Scientist: A tryptophan sits on a helix beside a long loop in our target, DNA polymerase III subunit chi from Sphingosinicella. What does a minibinder need there?

The target sequence: MSDALTPVGFYHCTRSRPFDVVPVLAGKAIEAGHRVLVHASHGNELDALDSHLWTYDPGSFLPHGRDNPAVQPVLLSDDFAPANGADLLISVGGKLPGDPAVFARVLYLFDGNDEDSLTAARAHWRALKAREGVQPVYWTQSEKGGWQKAG

The starting binder: MSEEEIDEIAEKARKYLKEGEYEKLEDVIKEVEKYGISSLEKGIEVLGKKKNKKFALKKLEKMFEFYKKVFSQ

Co-folded model of the target and the binder:
Amino acid sequence: MSDALTPVGFYHCTRSRPFDVVPVLAGKAIEAGHRVLVHASHGNELDALDSHLWTYDPGSFLPHGRDNPAVQPVLLSDDFAPANGADLLISVGGKLPGDPAVFARVLYLFDGNDEDSLTAARAHWRALKAREGVQPVYWTQSEKGGWQKAG
Amino acid sequence: MSEEEIDEIAEKARKYLKEGEYEKLEDVIKEVEKYGISSLEKGIEVLGKKKNKKFALKKLEKMFEFYKKVFSQ
Repeated sequence: MSDALTPVGFYHCTRSRPFDVVPVLAGKAIEAGHRVLVHASHGNELDALDSHLWTYDPGSFLPHGRDNPAVQPVLLSDDFAPANGADLLISVGGKLPGDPAVFARVLYLFDGNDEDSLTAARAHWRALKAREGVQPVYWTQSEKGGWQKAG
Repeated sequence: MSEEEIDEIAEKARKYLKEGEYEKLEDVIKEVEKYGISSLEKGIEVLGKKKNKKFALKKLEKMFEFYKKVFSQ
């Protein structure tokens, strides 16, 4: 058995929207020494996320950007290429790369209150459960807003 | 972009935001456009629109310190 499986965390967002979860998870990843790629499918989503990451919390600071990848600890992109050297992917746009194992860890955030998002997450989950090299892991939000492993 | 250029831009941005000189702050954003650093442009733009000037000034300071650090090498 290969012990180099890439965990792909499915974050079932219920108490928070995926958009609001990104800075929390990206911040923890940066503190843990990762460089991060945040993927969204559309430019307007990337613009909104860029603005949100500057303003979401008065007491925090999370450097990020859409260009100059070499300097970005958090790269916002509509492409899965880890141009900033990211080893951790946060997906908020409903997509996954063709081979998630190019990352050391993948966080797939989806809106548990949206039927289309649930359908897409289930399809991704089924596909990844049949795939070698990855380990899908399911996370739910606790009442306190923290994440609990559920399978 | 040099450390001196970043310091000059940072001083202008902080001054104009503190004084409420928003038209001049837009000129600072245009000055940054010449360097092609869209995240710095976006940061100045969105923080410049915040009503809480104390919050905006703190974030601008951290943002410019970050860019000074990464581009001074």

Colleague: We can compare each mutant with the parent, the best design so far. All the structures and effects on binding come from computation, not experiment.

Scientist: Binder M63, in helix 4, rests against that tryptophan, target W54. How does M63R compare with the start?

Colleague: It probably outperforms it, and becomes the parent. Arginine keeps the W54 contact, reaches target P63, and hydrogen-bonds to H64 and the backbone of L62 and H64. Those polar links may explain the gain.

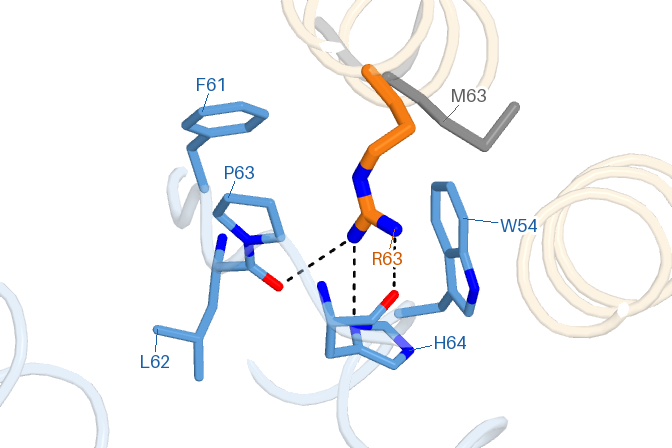
M63R beside target W54, F61, L62, P63 and H64, with the old side chain gray, the new one orange and target residues blue. In every panel, a dashed line is a polar contact in that particular model; the description keeps to bonds found in a majority of the models.

Scientist: Binder G36 hydrogen-bonds through its backbone to target N68, while L40 and Y67 graze target W54 and H64, respectively. Is G36N/L40E/Y67Q a poorer binder?

Colleague: Yes, predicted to be far poorer. No reliable bound arrangement emerges, so contacts can't tell us which swap is responsible.

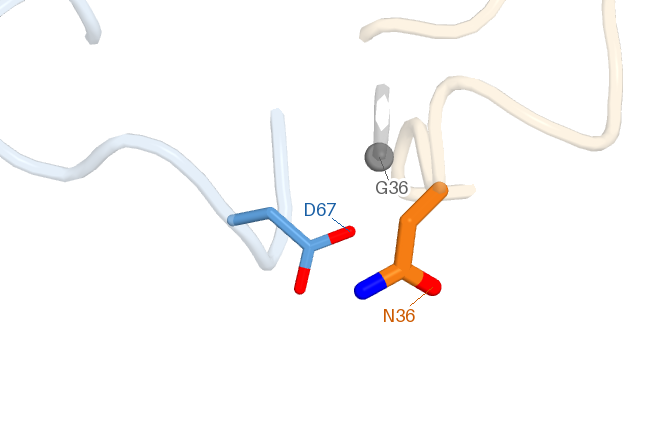
G36N laid onto the parent's pose, near target D67.

Scientist: Binder K50 has no stable contact, F55 lies against target P58, and R63 has those new hydrogen bonds. Is K50I/F55N/R63M a stronger binder?

Colleague: Yes, much stronger in the prediction, and it is the new parent. Binder I50 meets target P58, N55 touches target P58 and G59, and M63 lies against target W54 and F61. With methionine restored, only K50I/F55N differs from the start, so that pair carries the gain over it. Isoleucine plausibly suits the nonpolar proline ring, but neither swap is isolated.

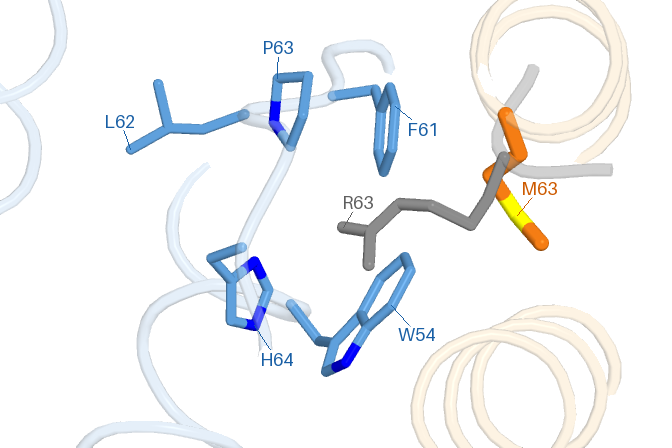
R63M with target W54, F61, L62, P63 and H64.

Scientist: Binder G43, in helix 3, only brushes target W54. Tighter or looser binding after G43V?

Colleague: Much looser, as modelled. Valine presses against W54, while binder S38 and S39 lose their hydrogen bonds to target D67. The added bulk probably shifts the helix, where glycine allows a close approach.

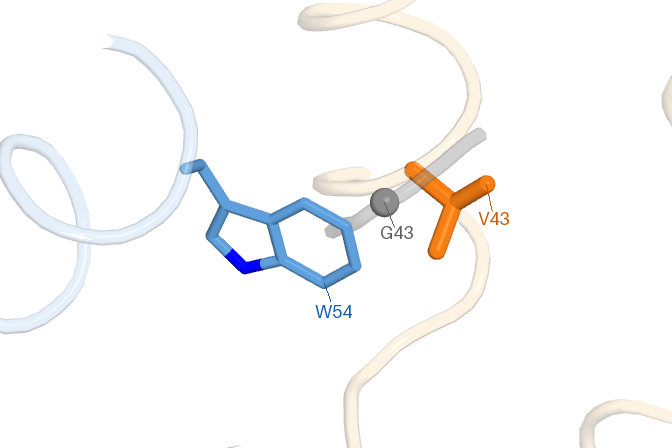
G43V beside target W54.

Scientist: Binder G36 bonds to target N68, I50 touches target P58, and N55 meets target P58 and G59. Does binding go down with G36I/I50R/N55K?

Colleague: Yes, predicted binding falls sharply, with no trustworthy placement of the binder. Losing a flexible glycine or putting charges near the proline could each hurt.

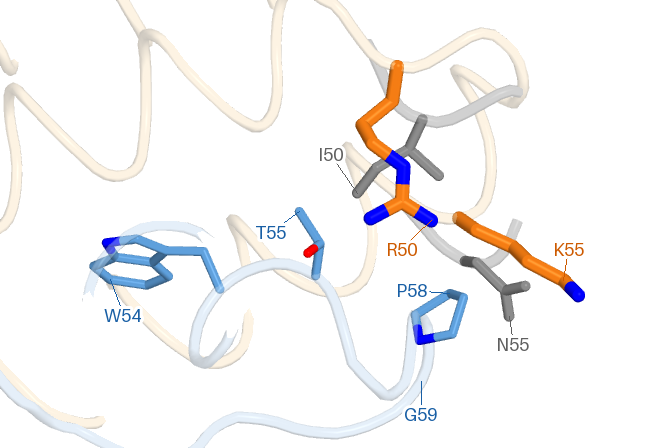
N55K and I50R with target W54, T55, P58 and G59.

Scientist: Binder loop residue I37 has only glancing contact with target D67 and N68. How does I37A compare with the parent?

Colleague: It probably underperforms by a wide margin. Alanine still grazes N68 and binder S38 gains a bond to target D67, but binder S39 loses its backbone bond there and F71 leaves target N68. Isoleucine's own contacts explain little; perhaps it braces the loop.

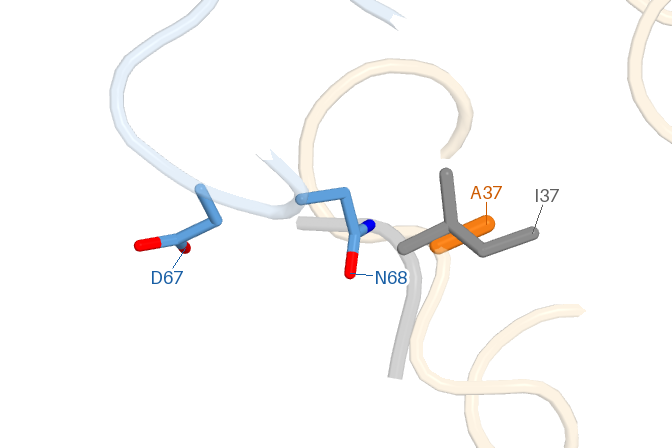
I37A near target D67 and N68.

Scientist: Binder K59, in helix 4, touches target P58 and hydrogen-bonds to the backbone of W54, D57 and S60. Is K59I a poorer binder?

Colleague: Yes, computed to be far poorer. Isoleucine touches target W54 and G59 but cannot make those bonds, and the bonding around target D67 rearranges. Lysine's charged tip probably suits a cluster of backbone carbonyls.

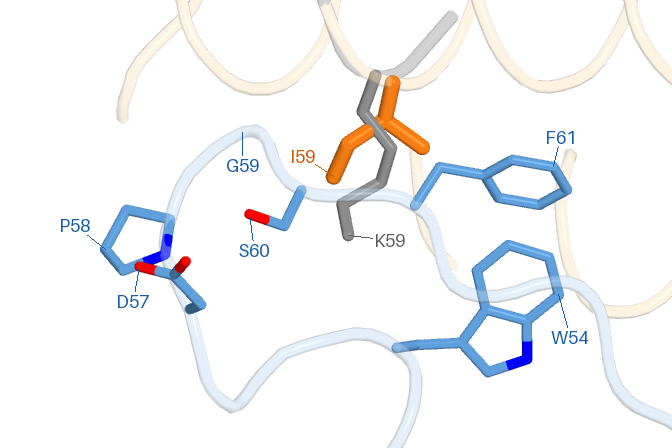
K59I among target W54, D57, P58, G59, S60 and F61.

Scientist: Its neighbor, binder K58, leans on target G59. Is K58Q a stronger binder?

Colleague: No, it is expected to bind about as well, so the parent stays. Glutamine hardly reaches G59, suggesting that this contact contributes little.

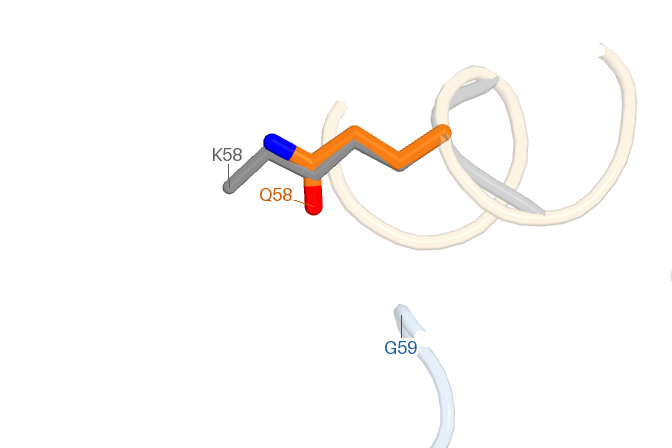
K58Q beside target G59.

Scientist: Binder S39 bonds to target D67, G43 skims target W54, and N55 meets target P58 and G59. Tighter or looser after S39K/G43W/N55S?

Colleague: Far looser by prediction, with no convincing complex. Crowding at binder position 43 would fit the valine result, though the other swaps may contribute.

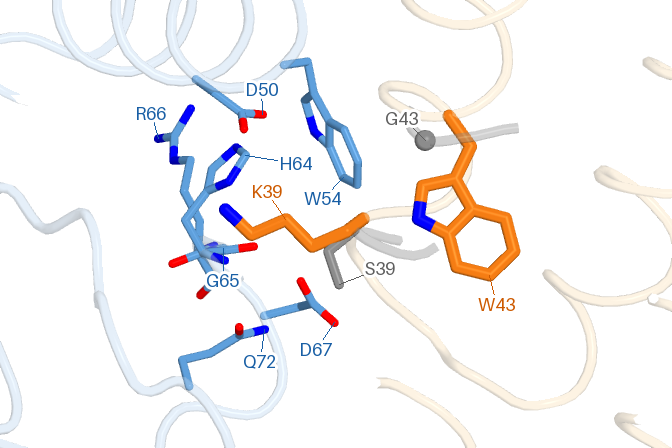
S39K and G43W laid onto the parent's pose, with target residues including D50, W54 and D67.

Scientist: Binder F71, late in helix 4, sits against target N68 and V71. Does binding go down with F71Y?

Colleague: No, predicted binding stays level, and the parent keeps F71. Tyrosine retains those contacts and hydrogen-bonds to N68, while binder G36 loses its bond to that residue. The changes may cancel.

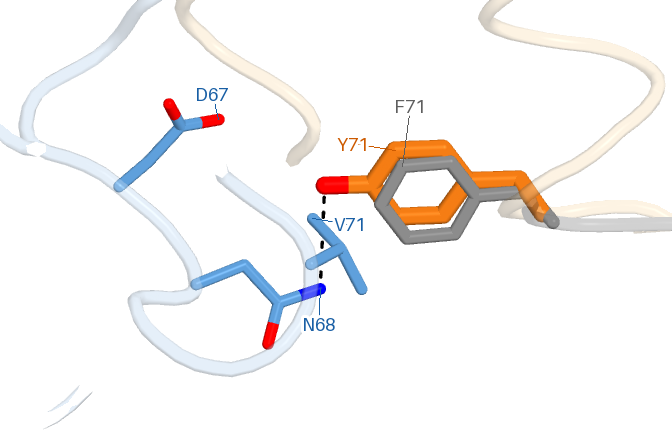
F71Y with target D67, N68 and V71.

Scientist: Binder loop residue I50 rests on target P58. How does I50H alone compare with the parent?

Colleague: It probably does far worse. Histidine touches target T55 instead, and among other shifts binder N55 leaves target G59 and G36 loses its bond to target N68. That suggests an aliphatic side chain is better at holding this loop against the proline.

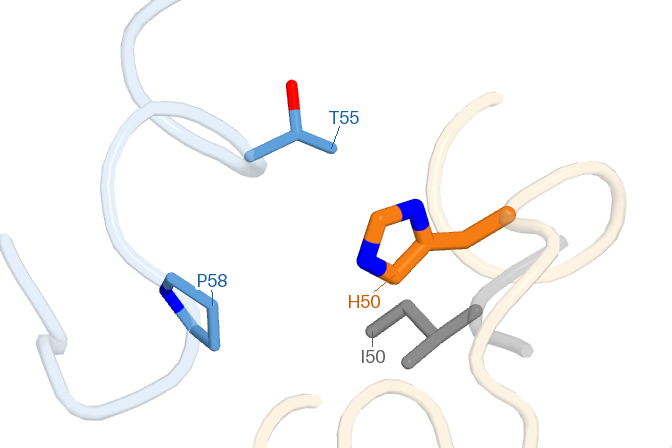
I50H near target T55 and P58.

Scientist: Binder G36 and S39 bond to target N68 and D67, respectively, and binder F66 covers target F61, P63 and P73. Is G36S/S39N/F66N a poorer binder?

Colleague: Yes, much poorer as modelled. The backbone of binder S36 bonds to target Q72 instead, N39 gives up target D67 and merely brushes D50 and W54, and binder N66 misses target P73. Both polar and nonpolar contacts suffer, so no single swap takes the blame.

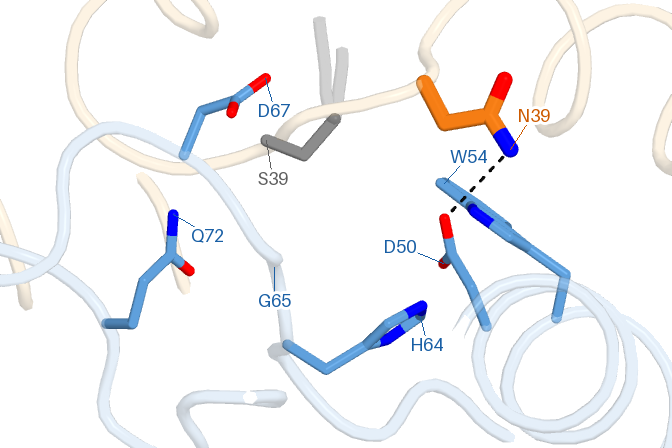
S39N with target D50, W54, H64, G65, D67 and Q72.

Scientist: Binder G43 skims target W54, and K59 bonds to the target backbone. Binder K62 bonds to the backbone of target G59 and touches S60 and F61. Is G43S/K59Y/K62Y stronger?

Colleague: No, it is predicted to be far weaker, and its placement is uncertain. Losing binder K59 may be enough, judging by K59I, but this mutant can't establish that.

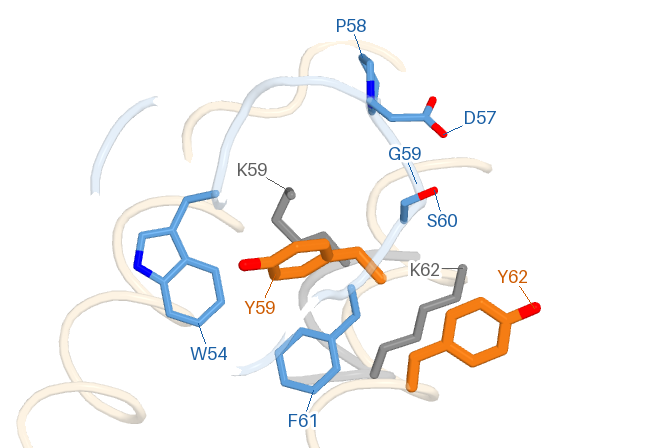
K59Y and K62Y with target W54, D57, P58, G59, S60 and F61.

Scientist: Back to binder F66, in helix 4, against target F61, P63 and P73. Tighter or looser after F66L alone?

Colleague: Much looser, the prediction says, with no dependable structure to inspect. Leucine is still hydrophobic, so this patch of rings probably needs phenylalanine's size or flat aromatic face.

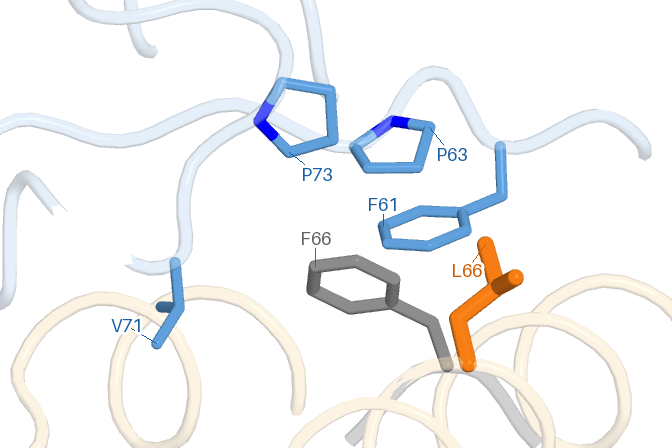
F66L laid onto the parent's pose, beside target F61, P63, V71 and P73.

Scientist: Binder A10, in helix 1, and F64, in helix 4, make no lasting target contact, while N55 meets target P58 and G59. Does binding go down with A10V/N55G/F64Y?

Colleague: Yes, it is expected to drop, though less steeply than in the other losses. Binder V10 and Y64 stay off the target, G55 scarcely reaches target P58 and G59, and the serine bonds to target D67 disappear. Glycine may loosen helix 4, or the other swaps may disturb the fold.

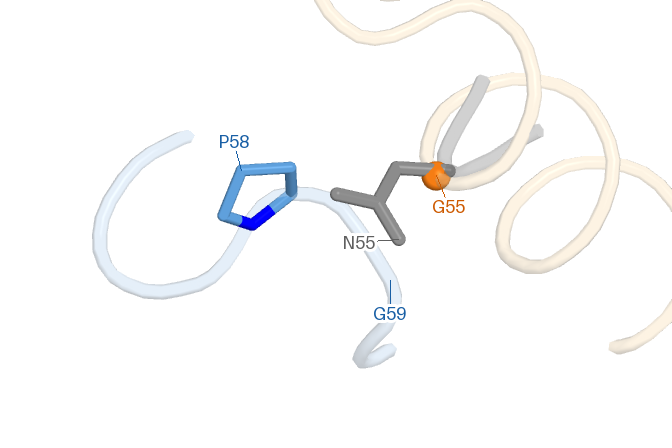
N55G beside target P58 and G59.

Scientist: Binder I50, N55 and K58 together cover target P58 and G59. How does I50Q/N55K/K58E compare with the parent?

Colleague: It probably falls far short. Binder Q50 moves to target T55, K55 keeps only target P58, and E58 has no stable contact. Binder G36 and S39 also lose their hydrogen bonds. The move off the proline echoes I50H, although the swaps aren't separated here.

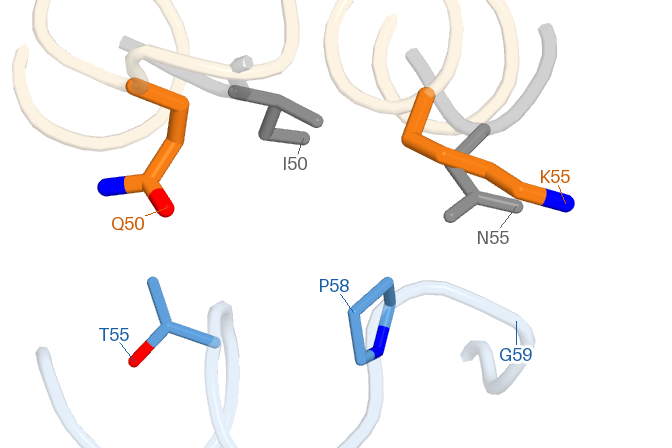
N55K and I50Q with target T55, P58 and G59.

Scientist: Which design comes out best overall?

Colleague: The starting binder with K50I/F55N, predicted to bind far better than the start, with a confidently modelled interface.

Its sequence: MSEEEIDEIAEKARKYLKEGEYEKLEDVIKEVEKYGISSLEKGIEVLGKIKNKKNALKKLEKMFEFYKKVFSQ

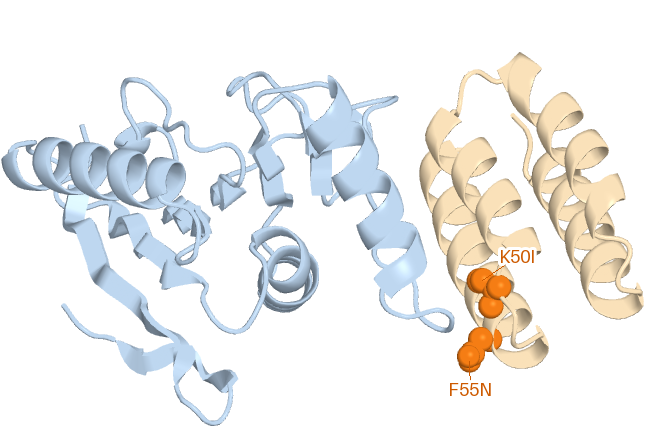
The final complex, with the target pale blue, the binder pale orange and the K50I/F55N side chains as orange spheres.

Scientist: So what does this target want from a binder?

Colleague: The predictions favor nonpolar cover for the target's rings: binder I50 on target P58, binder F66 on target F61, P63 and P73, and binder V46 and M63 on target W54. Arginine at binder position 63 helps the starting design, but is untested alongside K50I/F55N.

They also favor well-placed polar groups: binder K59 against the target backbone, N55 beside target P58 and G59, and the small serines S38 and S39 at target D67. Keep binder G36 and I37 in the preceding loop, and G43 where helix 3 passes target W54.

In the binder, position 58 tolerates glutamine and 71 tolerates tyrosine. The predictions argue against adding bulk at 43, trimming 37 to alanine, making 50 polar, or replacing the lysine at 59 or the aromatic ring at 66 with an aliphatic side chain.